# A nanobody against a bacterial four helix bundle protein

Target sequence: MGNYKELIVWQKSVDLVTDIYSCTKNFPKEELYSLTSQIRRSSISIPSNIAEGHSRRSQIDYLQFLKIARGSCAEFETQLIISKNLNYLNTDEFDHLSKKSEEIAKMLNALITKLQTNS

Starting nanobody, numbered sequentially along the chain: QVQLVESGGGLVQAGDSLRLSCAASGRASSNTMNGWFRQALGKEREFVAVIIEGTGNTYYTDSVKGRFTISRDNAKNTVYLQMNSLKPEDTAVYYCARPGPGSVGGIPDVEAYAYWGQGTQVTVSS

Structure prediction before any mutation:
Amino acid sequence: MGNYKELIVWQKSVDLVTDIYSCTKNFPKEELYSLTSQIRRSSISIPSNIAEGHSRRSQIDYLQFLKIARGSCAEFETQLIISKNLNYLNTDEFDHLSKKSEEIAKMLNALITKLQTNS
Amino acid sequence: QVQLVESGGGLVQAGDSLRLSCAASGRASSNTMNGWFRQALGKEREFVAVIIEGTGNTYYTDSVKGRFTISRDNAKNTVYLQMNSLKPEDTAVYYCARPGPGSVGGIPDVEAYAYWGQGTQVTVSS
């Protein structure tokens, strides 16, 4: 079976993390250990859980970690909305990041559904 | 939703170079993966190369590593495949492709890609 790095959803998730680190480097310094830390952590959790689930070689474990990754997408999306409402992200940054997050969530849902119907 | 148009194919001799282009029109997803596949006569489509647009990371099938280079012009929404040191076994129809929303596959998996161009023929004579 292939490396988790071959998964399209993993690649897109890693790409999202790179973008969020760039976008958050200019967040107010008082957020460094609050919103900035939280949104970076939730974004990293997405590809991390995909990779861990894939590496476990158990379909039950894989499904569990994919559901955790999907939950991290929801947490991340919430934190994006908060960041936009606080004017830490402009409209173009928010739309860009939101599109990426939405695509990843759709891919995770499709993969979860496929694994549930094939078991 | 997105339309992909390949160009740059042709007939060349072994050792020559060609540069393929894939122009995207319509509503393109930022950070989408842009890939190249090829299909030789009587064979199934096979993965050639992909570029991850946000990170710039590239992946190649083993038979083209060191000879082919995939790149992107962000301003033109165009992906290029520079093919150097062409061999007769590179003869194929080359297709530009992008994954669809909800893809569950991996980079080399044809079924993971939902948007395809019409293809451009590359013929390498010995």

Every structure and binding outcome described here is a computational prediction, not a measurement.

## The binding loops and the target's N-terminal end

Compare the N31Q, T55R, G105V variant with the starting nanobody, our initial reference: which binds more tightly?

Prediction: The reference, by far. Its T55 (CDR2) makes a backbone hydrogen bond to target D15, G105 (CDR3) pairs backbone to backbone with target I8, and N31 (CDR1) grazes target K12. The candidate has no reliable placement. Valine may crowd the backbone pairing, but no mutation can be singled out.

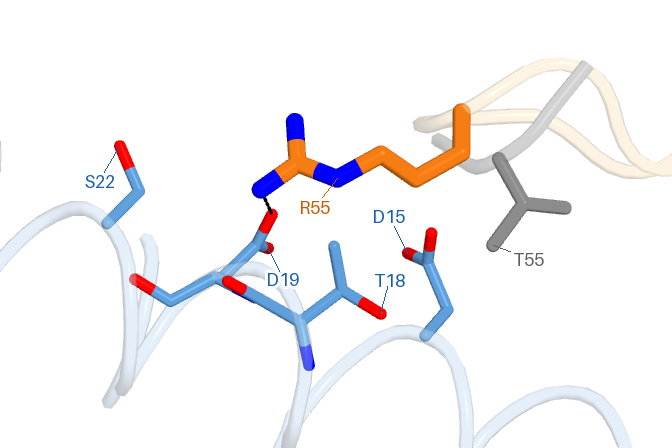
T55R near target D15, T18, D19 and S22, with the old side chain gray, the new one orange and target residues blue. Only one of the repeated predictions is pictured each time, with dashes for its possible hydrogen bonds; a bond that most other predictions lack is treated as absent in the text.

Suppose G100W, P101L and I107L were present in CDR3. Would the nanobody become a poorer binder?

Prediction: Yes, much poorer. In the reference, I107 pairs its backbone with target E6 and rests against target E6 and Q11, while G100 and P101 make little or no contact. The candidate finds no dependable binding position, perhaps because replacing glycine and proline reshapes the loop.

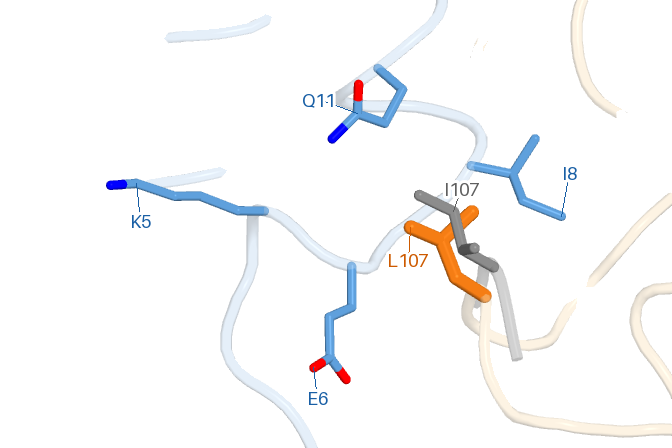
I107L beside target K5, E6, I8 and Q11.

Does G106T leave binding intact?

Prediction: Yes, and it improves it. This CDR3 glycine only skims target E6, L7 and I8, whereas threonine presses against E6 and L7. Its branched side chain probably adds contact and favors an extended backbone between G105 and I107, the residues that pair with the target. This candidate becomes the reference.

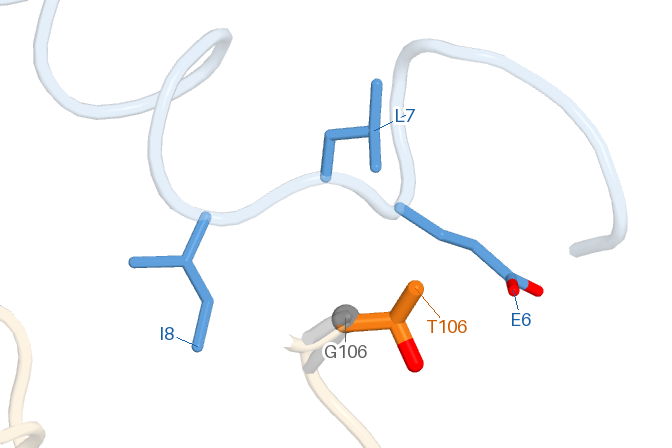
G106T beside target E6, L7 and I8.

## CDR2, CDR3 and the target helices

Do G54A, N57S and V104I make the nanobody stickier to the target?

Prediction: No, less sticky. I104 covers target A110, L111 and K114, as valine does. In CDR2, A54 touches target D15 but lacks glycine's backbone hydrogen bond to it, and S57 gives up a faint contact with target Q11. Binder T55 also lets go of D15. Binder M33 gains contact with Q11 as Y59 stops packing there. The weakened hold on D15 is a plausible cause, so the reference stays.

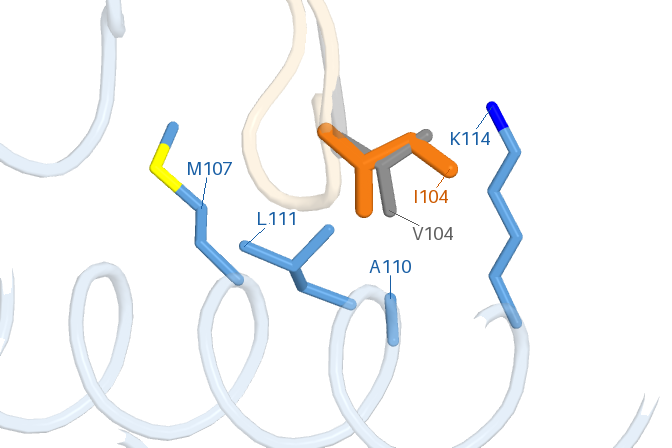
V104I beside target M107, A110, L111 and K114.

Which binds more tightly, the Y113V variant or the reference?

Prediction: The reference, by a wide margin. Y113 in CDR3 lies against target I8 in the starting design but has no consistent target contact in the reference. Even so, the valine variant cannot be placed reliably. The contacts do not explain this; the ring may support the loop's shape.

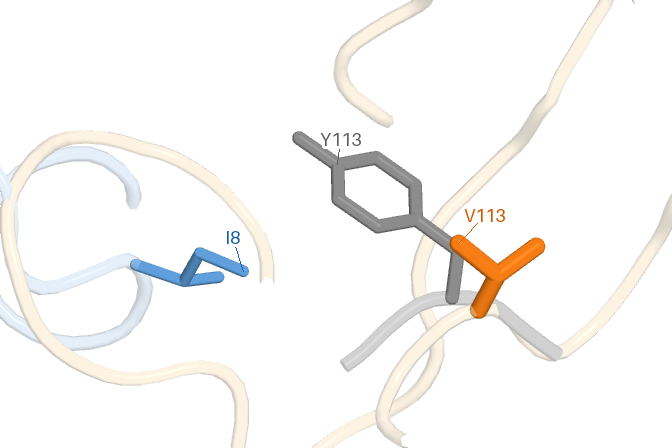
Y113V near target I8, with the variant superimposed on the reference's pose.

Suppose CDR3 carried G102T, S103H and V104R. Would binding be poorer?

Prediction: Yes, far poorer, with no trustworthy arrangement of the complex. Binder G102 and S103 lightly brush target M107, while V104 sits on target A110, L111 and K114. Arginine would bring positive charge to a largely nonpolar patch beside a lysine, a likely mismatch, though the other mutations may contribute.

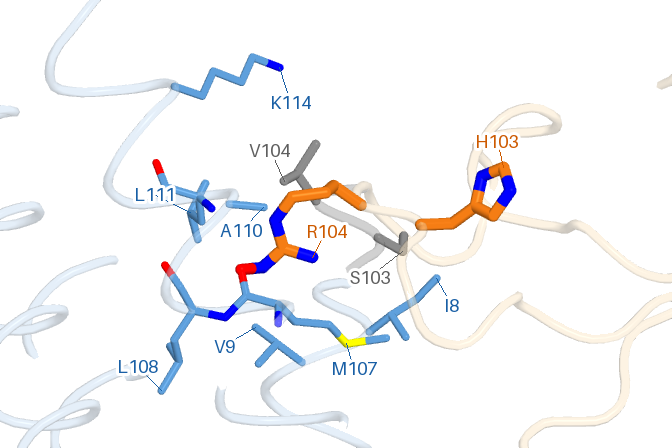
V104R and S103H near target I8, M107, A110, L111 and K114.

Do I52M, T55N and V104I leave binding intact?

Prediction: Yes, and they improve it. Binder M52 shifts from target Q11 to K12 while still touching D15. N55 keeps the backbone hydrogen bond to D15 and adds another through its side chain. I104 extends valine's contacts to target M107. Elsewhere, binder Y59 switches from target Q11 to E6, and G102 gains a backbone hydrogen bond to target E103, while G54 loses its bond to D15.

The polar amide and fuller nonpolar coverage may both help, but V104I also appears in a weaker candidate and cannot take the credit alone. All three mutations enter the reference.

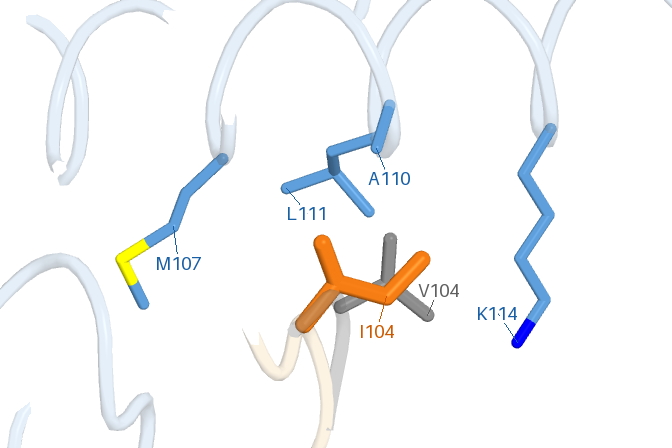
V104I against target M107, A110, L111 and K114.

## Around target I8 and M107

Does M33F make the nanobody stickier?

Prediction: No, less sticky. At this CDR1 position, phenylalanine meets target I8 and Q11 just as methionine does. Binder I107 gains contact with target M1, but N55 no longer nestles against target D15, nor Y59 against target E6. The rigid ring may nudge neighboring contacts out of place. M33 stays.

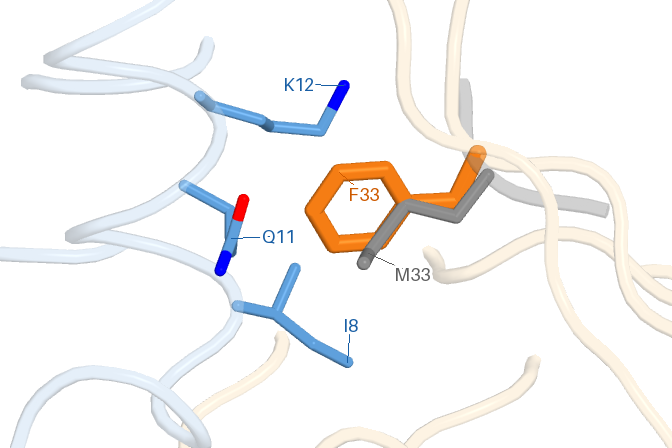
M33F beside target I8, Q11 and K12.

Compare the G102L, I107V, P108S variant with the reference: which holds the target more tightly?

Prediction: The reference does. L102 trades a backbone hydrogen bond to target E103 for side-chain contact with target E103 and K106. The shorter V107 still pairs with target E6 but misses Q11, and S108 loses proline's contact with E6. Binder Y59 regains a hydrogen bond to Q11, yet M52 and N55 lose packing around target K12 and D15. These scattered losses may outweigh the gains.

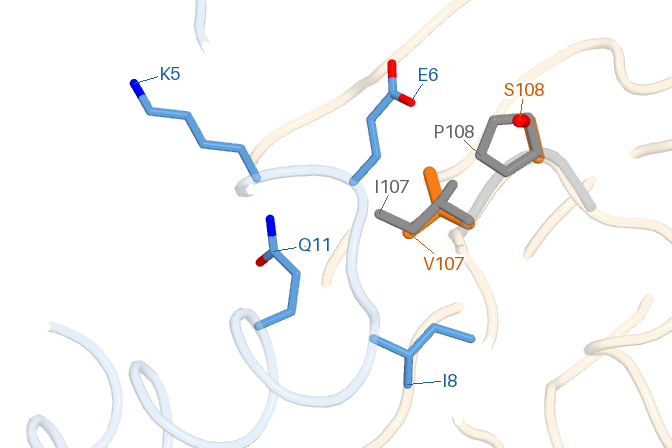
I107V and P108S near target K5, E6, I8 and Q11.

Suppose I104Y were present. Would the nanobody become a poorer binder?

Prediction: Yes, a poorer one. Tyrosine keeps target A110, L111 and K114 but loses M107, and binder M52 and N55 again pack less around target K12 and D15. A long aromatic side chain seems to fit this patch less well than isoleucine, which stays.

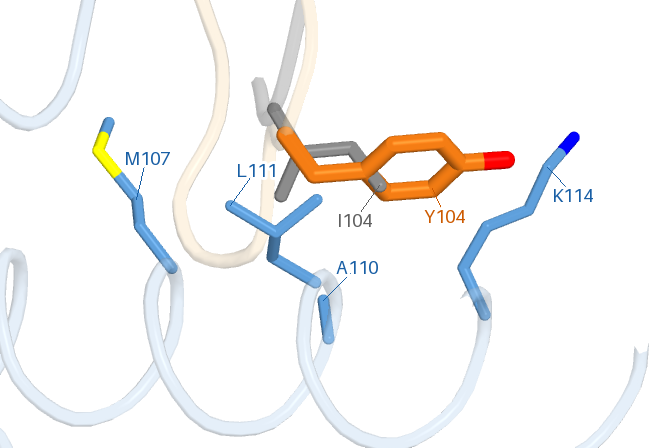
I104Y beside target M107, A110, L111 and K114.

Do P99V, G102L and V110P in CDR3 leave binding intact?

Prediction: Yes, and they improve it. V99 retains proline's contact with target I8. L102 again gives up the hydrogen bond to target E103, but now lies across target E103, K106 and M107. Binder position 110 stays clear of the target, so proline there may act by stiffening the loop. Since G102L also occurs in a weaker candidate, its value may depend on its companions. All three are carried forward.

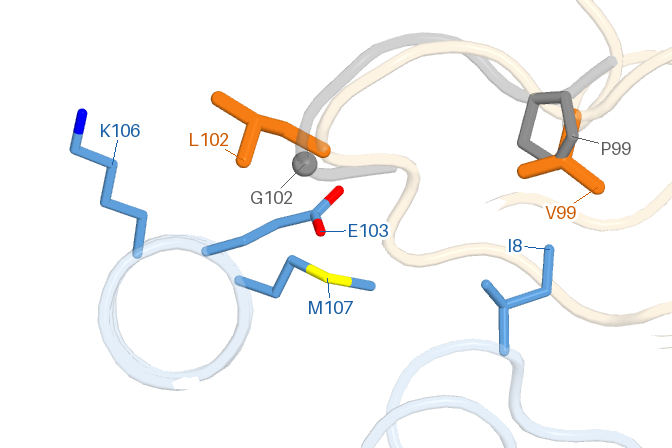
G102L and P99V near target I8, E103, K106 and M107.

## The contacts at target D15 and E6

Do S30H, G54Y and N57L make the nanobody stickier?

Prediction: No, much less sticky. H30 in CDR1 gains contact with target H96, and binder T106 with target L7. However, Y54 only skims target D15 and K100, and L57 loses asparagine's slight contact with target Q11 and V14. Binder N55 loses its backbone hydrogen bond and packing at D15, and M52 leaves target K12. Both candidates that replace G54 and N57 loosen the hold on D15, suggesting that this turn's shape matters.

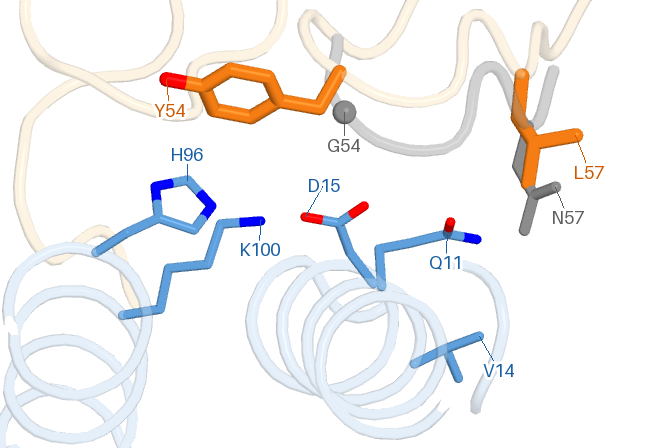
G54Y and N57L near target Q11, V14, D15, H96 and K100.

Which binds more tightly, the M33L, I107V, P108S variant or the reference?

Prediction: Neither; they look equivalent. L33 preserves methionine's contacts with target I8 and Q11. V107 loses Q11 but keeps the backbone pairing with target E6, while S108 replaces proline's packing with a hydrogen bond to E6. Binder Y59 also reaches target K5. The changes may balance out, and the reference is unchanged.

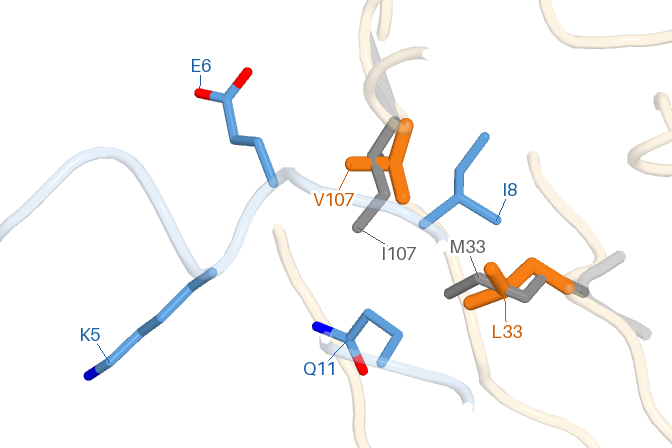
I107V and M33L beside target K5, E6, I8 and Q11.

Suppose Y59M were present in CDR2. Would binding be poorer?

Prediction: No, about as good as before. Tyrosine touches target M1 and E6 and hydrogen-bonds to E6, whereas methionine lies along target K5 and E6. The hydrogen bond appears dispensable when other contact replaces it. The reference keeps Y59.

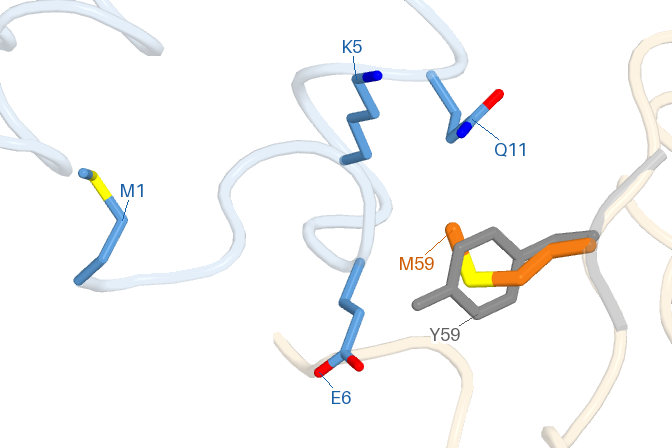
Y59M beside target M1, K5, E6 and Q11.

Do N31G, I104V and I107H leave binding intact?

Prediction: No, they severely impair it. In the reference, N31 now hydrogen-bonds to target K12 and E103 and rests on target K12 and K100; glycine merely brushes K12. V104 keeps only target A110 of isoleucine's contacts. H107 preserves its predecessor's contacts and adds a hydrogen bond to target Q11, and T106 reaches target L7, but binder Y59 loses target E6 and L102 loses target E103. The smaller side chains at 31 and 104 are the likeliest causes, though neither is tested alone.

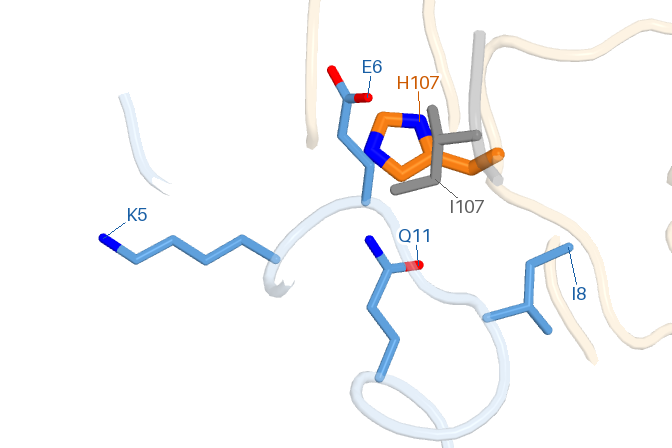
I107H beside target K5, E6, I8 and Q11.

## What this target wants

The best design carries I52M, T55N, P99V, G102L, V104I, G106T and V110P. It is predicted to bind far better than the starting nanobody, with a confidently modelled interface.

Final sequence: QVQLVESGGGLVQAGDSLRLSCAASGRASSNTMNGWFRQALGKEREFVAVIMEGNGNTYYTDSVKGRFTISRDNAKNTVYLQMNSLKPEDTAVYYCARVGPLSIGTIPDPEAYAYWGQGTQVTVSS

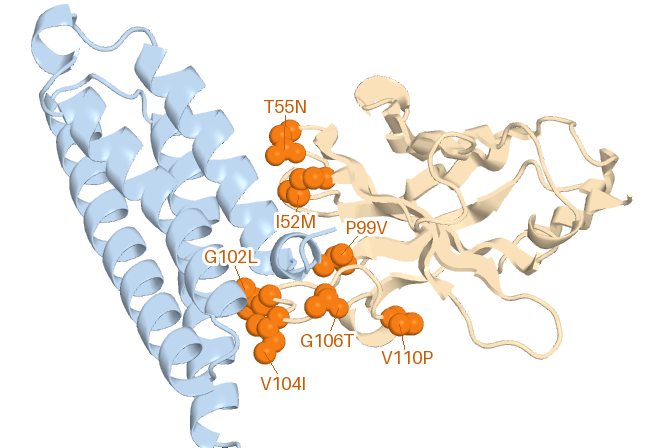
The final complex, with the target pale blue, the nanobody pale orange and side chains that differ from the start as orange spheres.

The predictions favor a CDR3 whose G105 and I107 pair backbones with target I8 and E6, with threonine between them. They favor aliphatic side chains at binder 102 and 104 over the helix running from target E103 to K114, and moderate nonpolar ones at binder 33 and 99 against target I8. Asparagines at binder 31 and 55 supply hydrogen bonds to target K12, E103 and D15, with binder M52 alongside. Binder 59 accepts tyrosine or methionine, and 107 and 108 tolerate valine and serine in one combination.

The predictions disfavor phenylalanine at binder 33, tyrosine at 104 and valine in place of Y113. With less certainty, because these mutations come in groups, they also argue against arginine at binder 104, removing the N31 side chain, and replacing G54 and N57 in the turn that holds target D15.